The target is Bcl-2-related protein A1 from Bos taurus.

Target sequence: MTDTEFGYVHGLAEDYLKYVLQIQQPGSKPSKTSRVLQDVASSVQDEVERTLKQCLDKFDVVSVDTARTIFNQVMEKEFEDGIVNWGRIVTIFAFEGILTKKLLGKCIASDMDMCKDISFFVAEFITENTGEWIKQNGGWENGFVKKFETKSGWLTFLEVTGKICETLCRLKQYY

Starting binder sequence: SIEELKKEIDEIFDKLIKVADDPIEKIAIFLKRAVVIVFGDLSEEELKKLLNHFKKLYDEIKKKR

Backbone model:
Amino acid sequence: MTDTEFGYVHGLAEDYLKYVLQIQQPGSKPSKTSRVLQDVASSVQDEVERTLKQCLDKFDVVSVDTARTIFNQVMEKEFEDGIVNWGRIVTIFAFEGILTKKLLGKCIASDMDMCKDISFFVAEFITENTGEWIKQNGGWENGFVKKFETKSGWLTFLEVTGKICETLCRLKQYY
Amino acid sequence: SIEELKKEIDEIFDKLIKVADDPIEKIAIFLKRAVVIVFGDLSEEELKKLLNHFKKLYDEIKKKR
């Protein structure tokens, strides 16, 4: 299975949600791609949650269907300018993590079923809207991993993200 | 230059985030900006495209007022 196919992307999205919810799968270890993605996307997720707390608190995520609707609305707006790159793709995983945390404990379905259902519509969006770009830019293993596997690249990302969040917090009176 | 474009994007972003009241749009604007932060490897063409989009979006939001 090539790393740009739906099944591969669905696996990455599901792995991320399991990581966010701290669900352990016995006898299974995440791939290098999943580990790098989890490190980068969780950092972005933490910054978005901290900076946009008031905005995010306005959403009442009570079902997988509600999560799908909000996800699609935000993603359509985010990508409306036609720009695709690894940073934007990372924000997709960060946002699925935010929505799943908000849904946790409110859904009748098991946490595993929730992760599977949410990661499915996330993988649909990634594949349909960014899949060709990913393929043309080295795929996950030769594009994404190579860009983010070194600590210096990851630290640069954190520093820049931290600056913006700090500025927004000072200006928006969320202290 | 790329640095000038990044500076202009930061300036319009600060204005835009203050006037965007819709939660969906505010989140989307923040996520769009992450591109400039995470990957300083955007082409000059991509930076111009984002800057023009933010300016257009700002004008549209103000027009509704």

All structures and binding effects described here are predicted by computation rather than measured.

## Variant 1

The binder's second helix receives L31Y, K32R and V38I. Binder L31 rests on target E78 and T91, and V38 on target F157. Binder K32 touches target K77, E78 and R88 and forms a salt bridge with E80.

Predicted affinity falls sharply, and the starting sequence remains the working design. The binder can no longer be placed reliably, so no contacts explain the loss. Tyrosine may be too bulky for the leucine's site, but the substitutions cannot be separated.

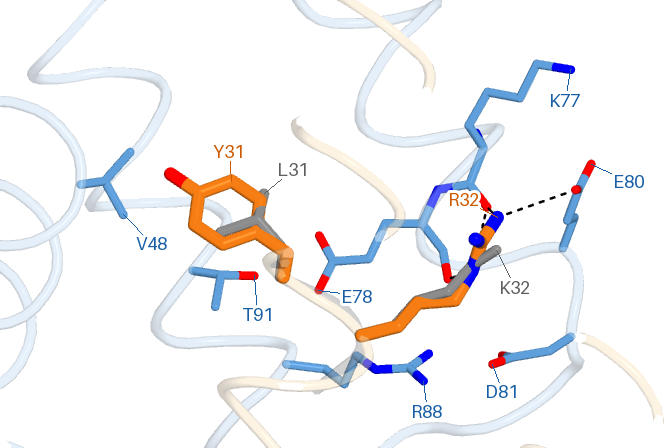
L31Y and K32R near target E78, E80, R88 and T91, with old side chains gray, new ones orange and target residues blue. In every panel, a dashed line is a polar contact in that particular model; only those that persist from model to model count as bonds in the text.

## Variant 2

L31Y is now paired with A28R, which replaces an alanine lying against target K77 and E78. The variant comes out far behind in the prediction, again with no dependable binding geometry. The shared tyrosine is a suspect, although arginine could also crowd or repel target K77.

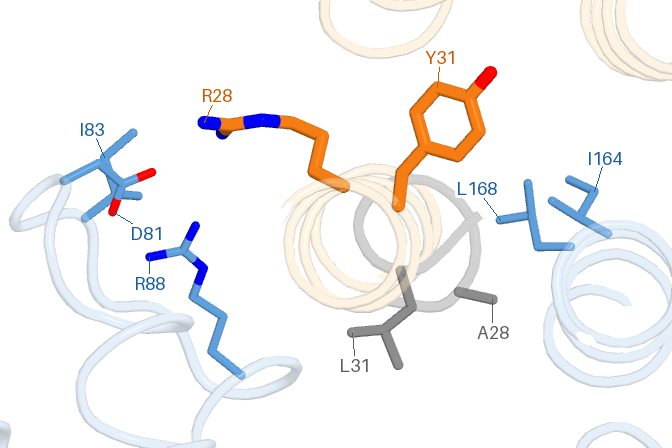
L31Y and A28R near target D81, I83 and R88, with the old binder overlaid on the new pose.

## Variant 3

L31N changes the leucine facing target E78 and T91, and L50F changes a third-helix leucine touching target I83. Predicted binding is weaker. Both new residues keep these partners, and binder N31 adds a hydrogen bond to target E78. That bond may not repay the cost of taking an amide out of water, though the phenylalanine could share the blame.

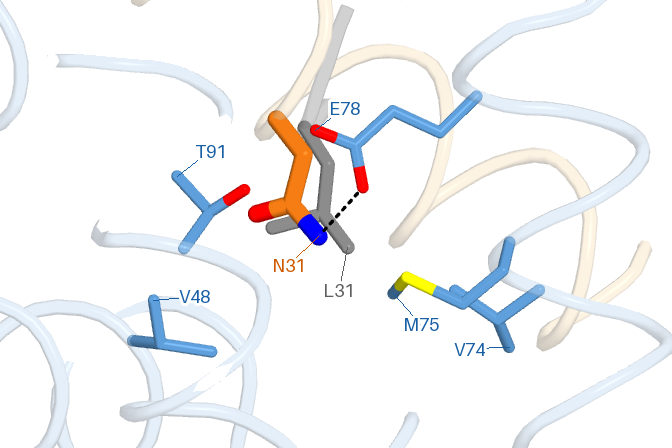
L31N among target V48, V74, E78 and T91.

## Variant 4

K26Y, A28Y and V38Y replace residues that touch, respectively, target C55, the K77 and E78 pair, and F157. The set is predicted to destabilize the complex.

Binder Y26 adds target L52, Y28 trades target E78 for V74, and Y38 adds target V44, E47 and T161. Meanwhile, binder I27 loses target L52 and binder L31 loses target T91, suggesting that the rings gain their contacts by unseating the helix.

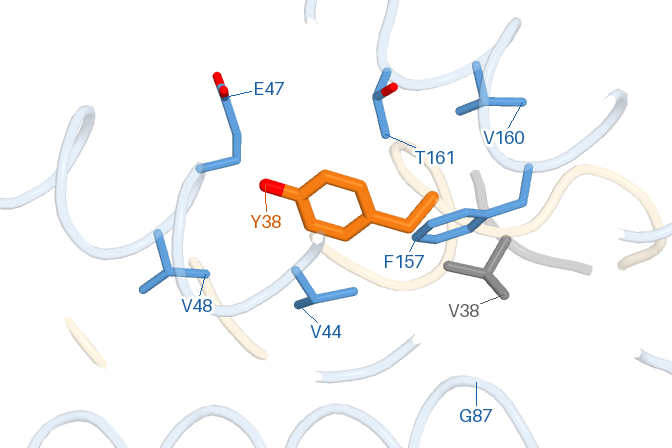
V38Y near target V44, E47, F157 and T161.

## Variant 5

I27V shortens a residue nestled among target L52, C55, L56, F59, V74 and F95, while I37E replaces one that grazes target F157. Predicted affinity is essentially unchanged, and neither is kept. Binder V27 retains only target F59, V74 and F95, while E37 meets target V160 and forms a salt bridge with target K163. The gain and loss may cancel, or both may be small.

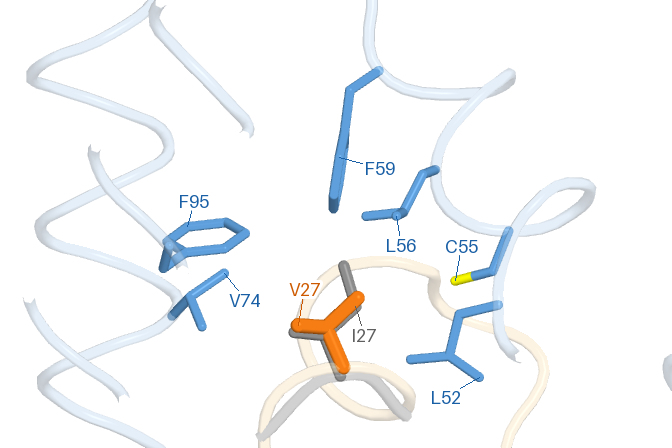
I27V among target L52, C55, L56, F59, V74 and F95.

## Variant 6

L42Y and R65Q alter two binder loop residues: L42 just brushes target N85, and R65 has no lasting partner on the target. The pair is predicted to boost binding and enters the working design.

Binder Y42 lies against target I83 and N85, while binder Q65 stays unengaged. The ring plausibly covers surface that leucine could hardly reach, though neither substitution is tested alone.

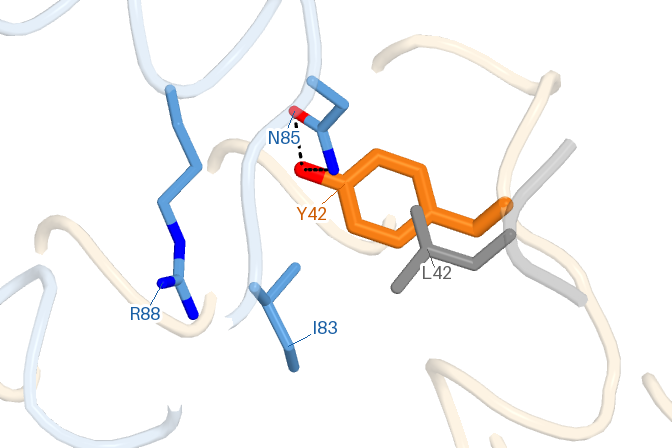
L42Y beside target I83, N85 and R88.

## Variant 7

I27V, in the hydrophobic pocket, is combined with K32N and E46D. Binder K32 pairs with target E80, and binder E46 touches target I83. The variant comes out level in the prediction and is set aside.

Binder V27 again fills less of the pocket, and D46 keeps target I83. Binder N32 hydrogen-bonds to target R88 and the E78 backbone, which may compensate for the lost salt bridge.

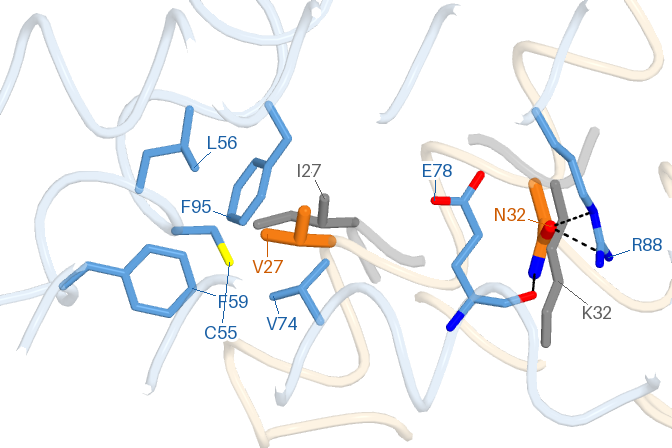
I27V and K32N near target F59, V74, E78 and R88.

## Variant 8

D22N neutralizes a loop residue with no persistent target contact, and E46D shortens the glutamate beside target I83. Predicted binding holds steady, as does the working design. Binder N22 remains unengaged and D46 still reaches target I83, so neither conservative change seems to disturb anything important.

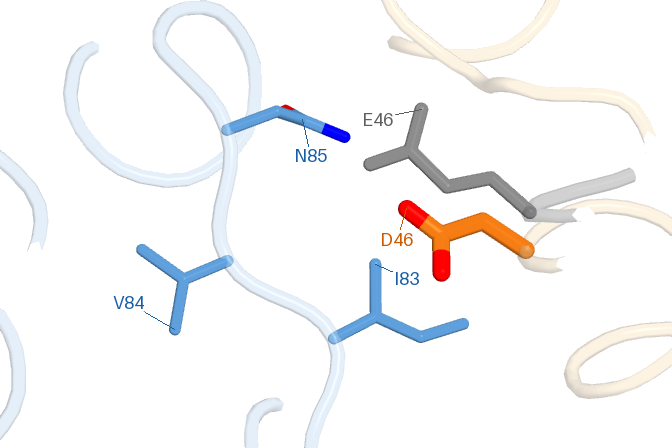
E46D beside target I83, V84 and N85.

## Variant 9

K18M replaces a first-helix lysine touching target Y175, and D41E lengthens a loop aspartate paired with target K147. Predicted affinity hardly moves, and both are dropped. Binder M18 shifts to target L171 and Y174, while E41 keeps the salt bridge and spreads over target N85, W86 and F148. Losses elsewhere, including binder I27's contact with target L52, may offset this packing.

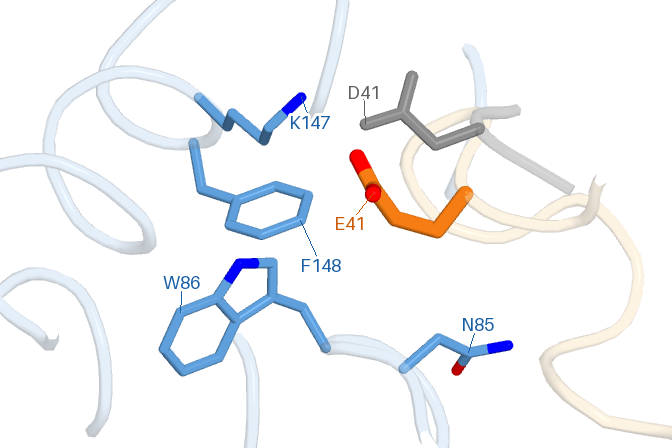
D41E near target N85, W86, K147 and F148.

## Variant 10

I17M, I24V and L50Y change one residue in each binder helix. I17 skims target L168, I24 sits on target F59, Q73 and V74, and L50 now only grazes target D81, I83 and R88. Together they are predicted to diminish binding.

Binder M17 brushes target L52, V24 keeps the isoleucine's partners, and Y50 touches target I83 and hydrogen-bonds to N85. The salt bridge from binder D41 to target K147 disappears, so a disturbed loop is one possible cause.

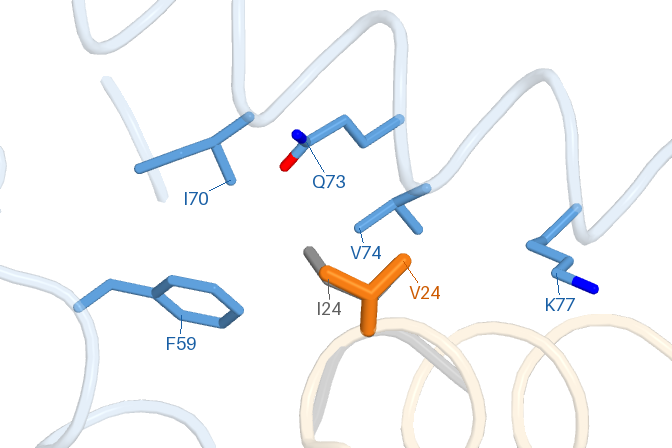
I24V against target F59, Q73 and V74.

## Variant 11

F30M replaces a ring lying across target V48, T51, L52 and I164, and R33V replaces another neighbor of target I164. Predicted binding is about as strong as before, and neither is retained. Binder M30 contacts target T51, L52 and L168, while V33 has no stable partner. A flexible hydrophobic chain can apparently stand in for the ring.

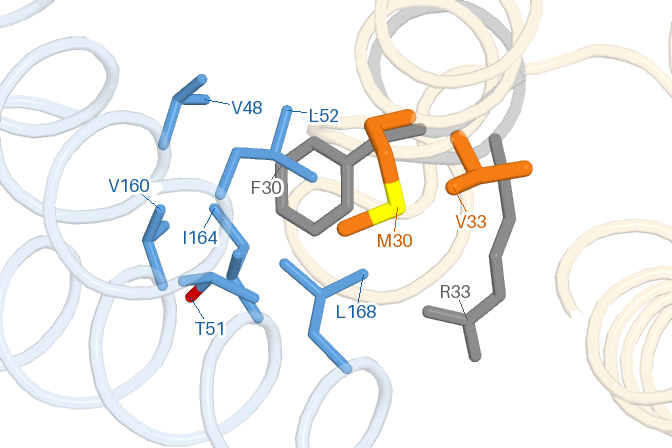
F30M and R33V near target T51, L52, I164 and L168.

## Variant 12

F30I alters the same ring, and V35H replaces a valine resting on target G87. Predicted affinity falls. Binder I30 keeps target V48, T51 and L52, while H35 hydrogen-bonds to target E78 and presses on G87, R88 and T91. Binder A28 and L31 both lose target E78, hinting that histidine displaces its neighbors, although the smaller residue at position 30 may contribute.

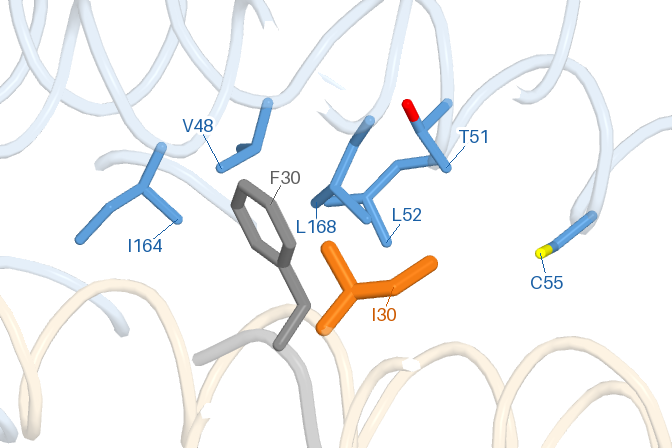
F30I beside target V48, T51 and L52.

## Variant 13

F30Y adds a hydroxyl to the ring facing target V48, T51 and L52, and I37F enlarges a residue now touching target V160. The prediction shows no clear change, so the working design stands. Binder Y30 preserves those partners, while F37 meets target I164 and hydrogen-bonds through its backbone to target T161. Both sites appear to have room to spare.

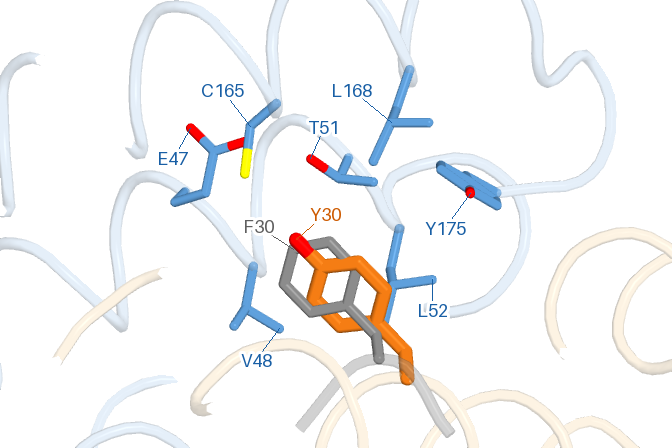
F30Y near target E47, V48, T51 and L52.

## Variant 14

I27V trims the pocket isoleucine, and R33K replaces the arginine against target I164. Predicted affinity stays about the same, and neither is adopted. Binder V27 touches target L52, F59, V74 and F95, while K33 only skirts target V160 and T161. The pocket seems to tolerate the loss of one carbon.

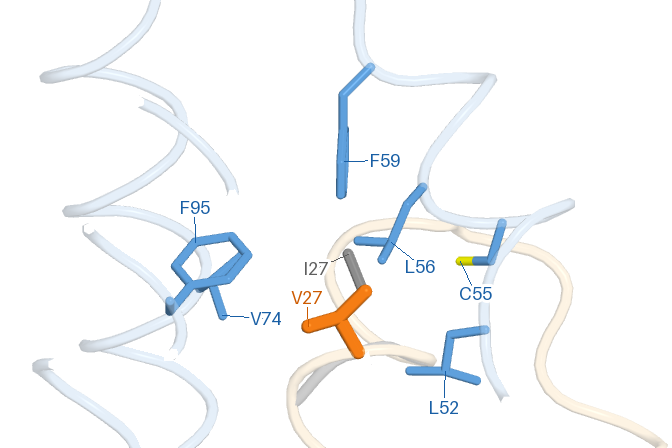
I27V amid target L52, F59, V74 and F95.

## Variant 15

The same pocket substitution, I27V, accompanies F13Q, at a first-helix position lacking any consistent target contact. This variant comes out behind in the prediction.

Binder V27 packs as in variant 14 and Q13 finds no partner, so their contacts do not explain the result. Since I27V was tolerated before, suspicion falls on removing the phenylalanine, which may support the binder's own fold.

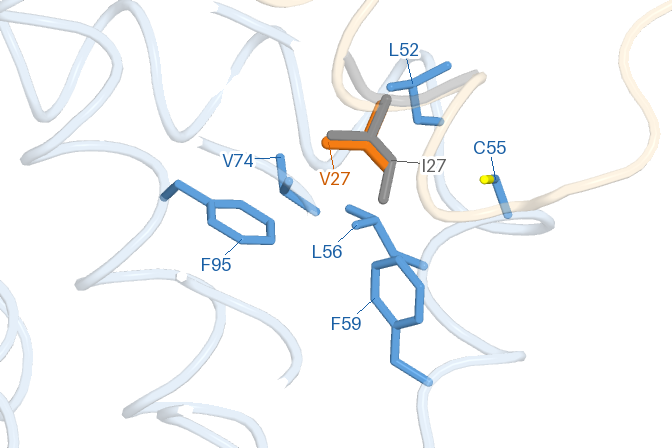
I27V with target L52, C55, L56 and F59.

## Variant 16

I27M, A28F and F30M cluster on the second helix. Binder I27 fills the pocket, A28 adjoins target K77 and E78, and F30 covers target V48, T51 and L52. Predicted binding is far weaker, and no trustworthy arrangement of the complex emerges. Every variant enlarging A28 has fared poorly, which suggests limited space there, but each also carries other substitutions.

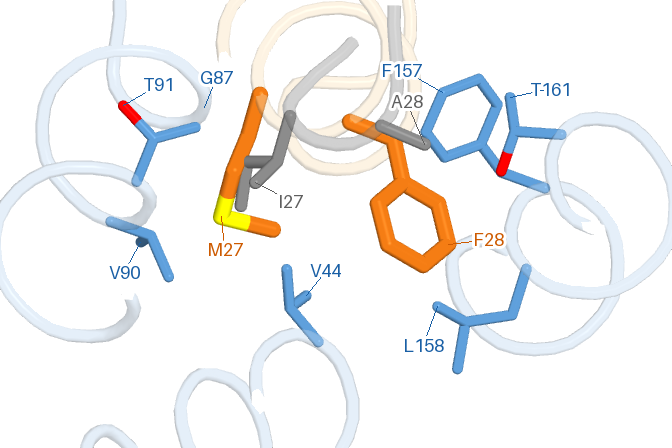
I27M and A28F near target V44, G87, T91 and F157, with the old binder overlaid on the new pose.

## Variant 17

K32N and E46D, at residues contacting target E80 and I83 respectively, join V38R, whose valine now touches target T156, F157 and V160. The variant comes out slightly ahead in the prediction and becomes the working design.

Binder N32 and D46 repeat their contacts from variant 7. Binder R38 reaches target V44, hydrogen-bonds to S43 and forms a salt bridge with E47. This charge pairing could account for the small gain, though V38R is never tested alone.

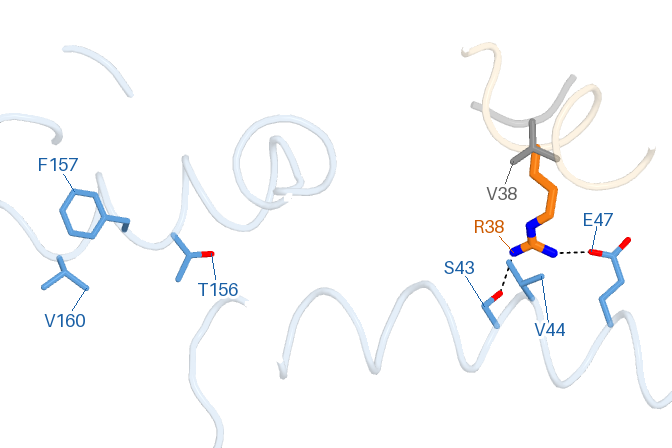
V38R near target S43, V44, E47 and F157.

## Variant 18

The substitutions are F30Q, N32I and K49E. Binder F30 spans target E47, V48, T51 and L52, and N32 hydrogen-bonds to target E78 and R88. Binder K49 touches target I83 and bonds to the D81 backbone. The combination is predicted to destabilize the complex severely.

Binder Q30 puts an amide against target V48, T51 and L52, while I32 touches target E78 and R88 without hydrogen bonds. Binder E49 disengages, perhaps repelled by target D81. Each is a plausible chemical mismatch, and their shares are unknown.

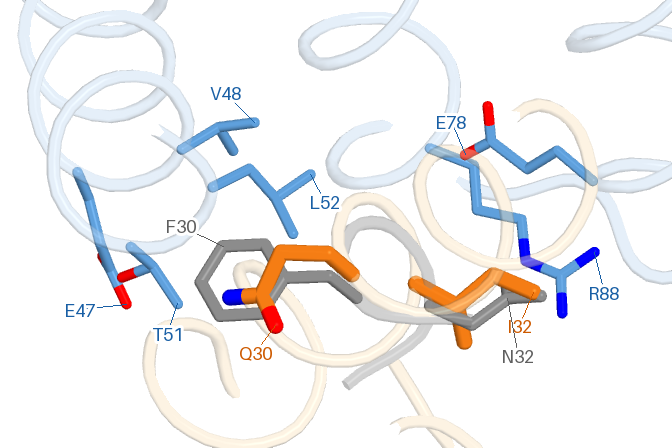
F30Q and N32I near target V48, L52, E78 and R88.

## Variant 19

I24V shortens the residue on target F59, Q73 and V74, and A34L enlarges an alanine with no regular target contact. Predicted affinity rises, and both substitutions are carried forward.

Binder V24 keeps the same partners, L34 reaches target E47, and binder I17 and K18 settle against target Y174. Leucine may fill a gap at the interface, but its effect is not separated from the valine's.

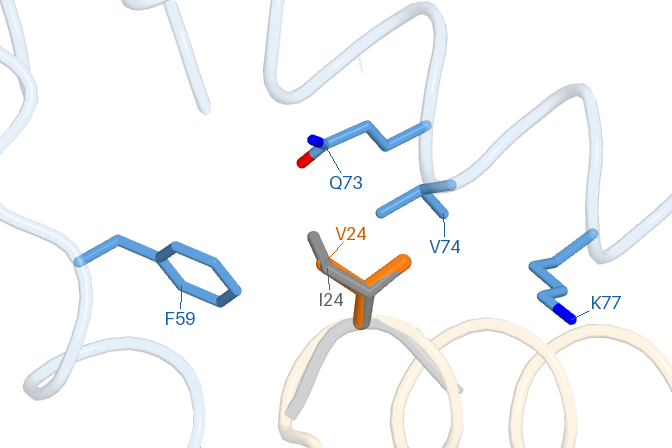
I24V near target F59, Q73 and V74, with the old binder overlaid on the new pose.

## The final design

Variant 19 is the best overall, carrying I24V, K32N, A34L, V38R, L42Y, E46D and R65Q. Its predicted binding is far stronger than that of the starting sequence, and its interface is modelled with confidence.

Final binder sequence: SIEELKKEIDEIFDKLIKVADDPVEKIAIFLNRLVVIRFGDYSEEDLKKLLNHFKKLYDEIKKKQ

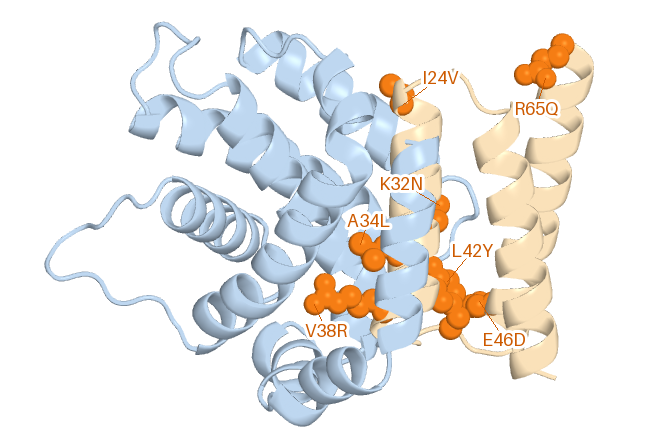
The final complex, with the target pale blue, the binder pale orange and side chains that differ from the start as orange spheres.

## What the target wants

The predictions favor a hydrophobic face on the binder's second helix. Position 27 takes isoleucine or valine in the pocket around target F59, V74 and F95, with valine at 24 alongside. Position 30 suits phenylalanine, and tolerates tyrosine or methionine, against target T51 and L52. Alanine at 28 and leucine at 31 are best retained, since every variant changing either falls behind.

Around this core, the predictions favor matched polar groups. Binder position 32 accepts asparagine or lysine near target E78 and R88, arginine at 38 pairs with target E47, and an acid at 41 pairs with target K147. Leucine at 34 and tyrosine at 42 add packing in variants that come out ahead.

The changes to avoid, all inferred from combined substitutions, are bulk at binder positions 28, 31 and 35, amides replacing the hydrophobic residues at 13, 30 and 31, and removal of the hydrogen bonds at 32 and 49. New contacts alone do not ensure stronger predicted binding, particularly when they displace existing ones.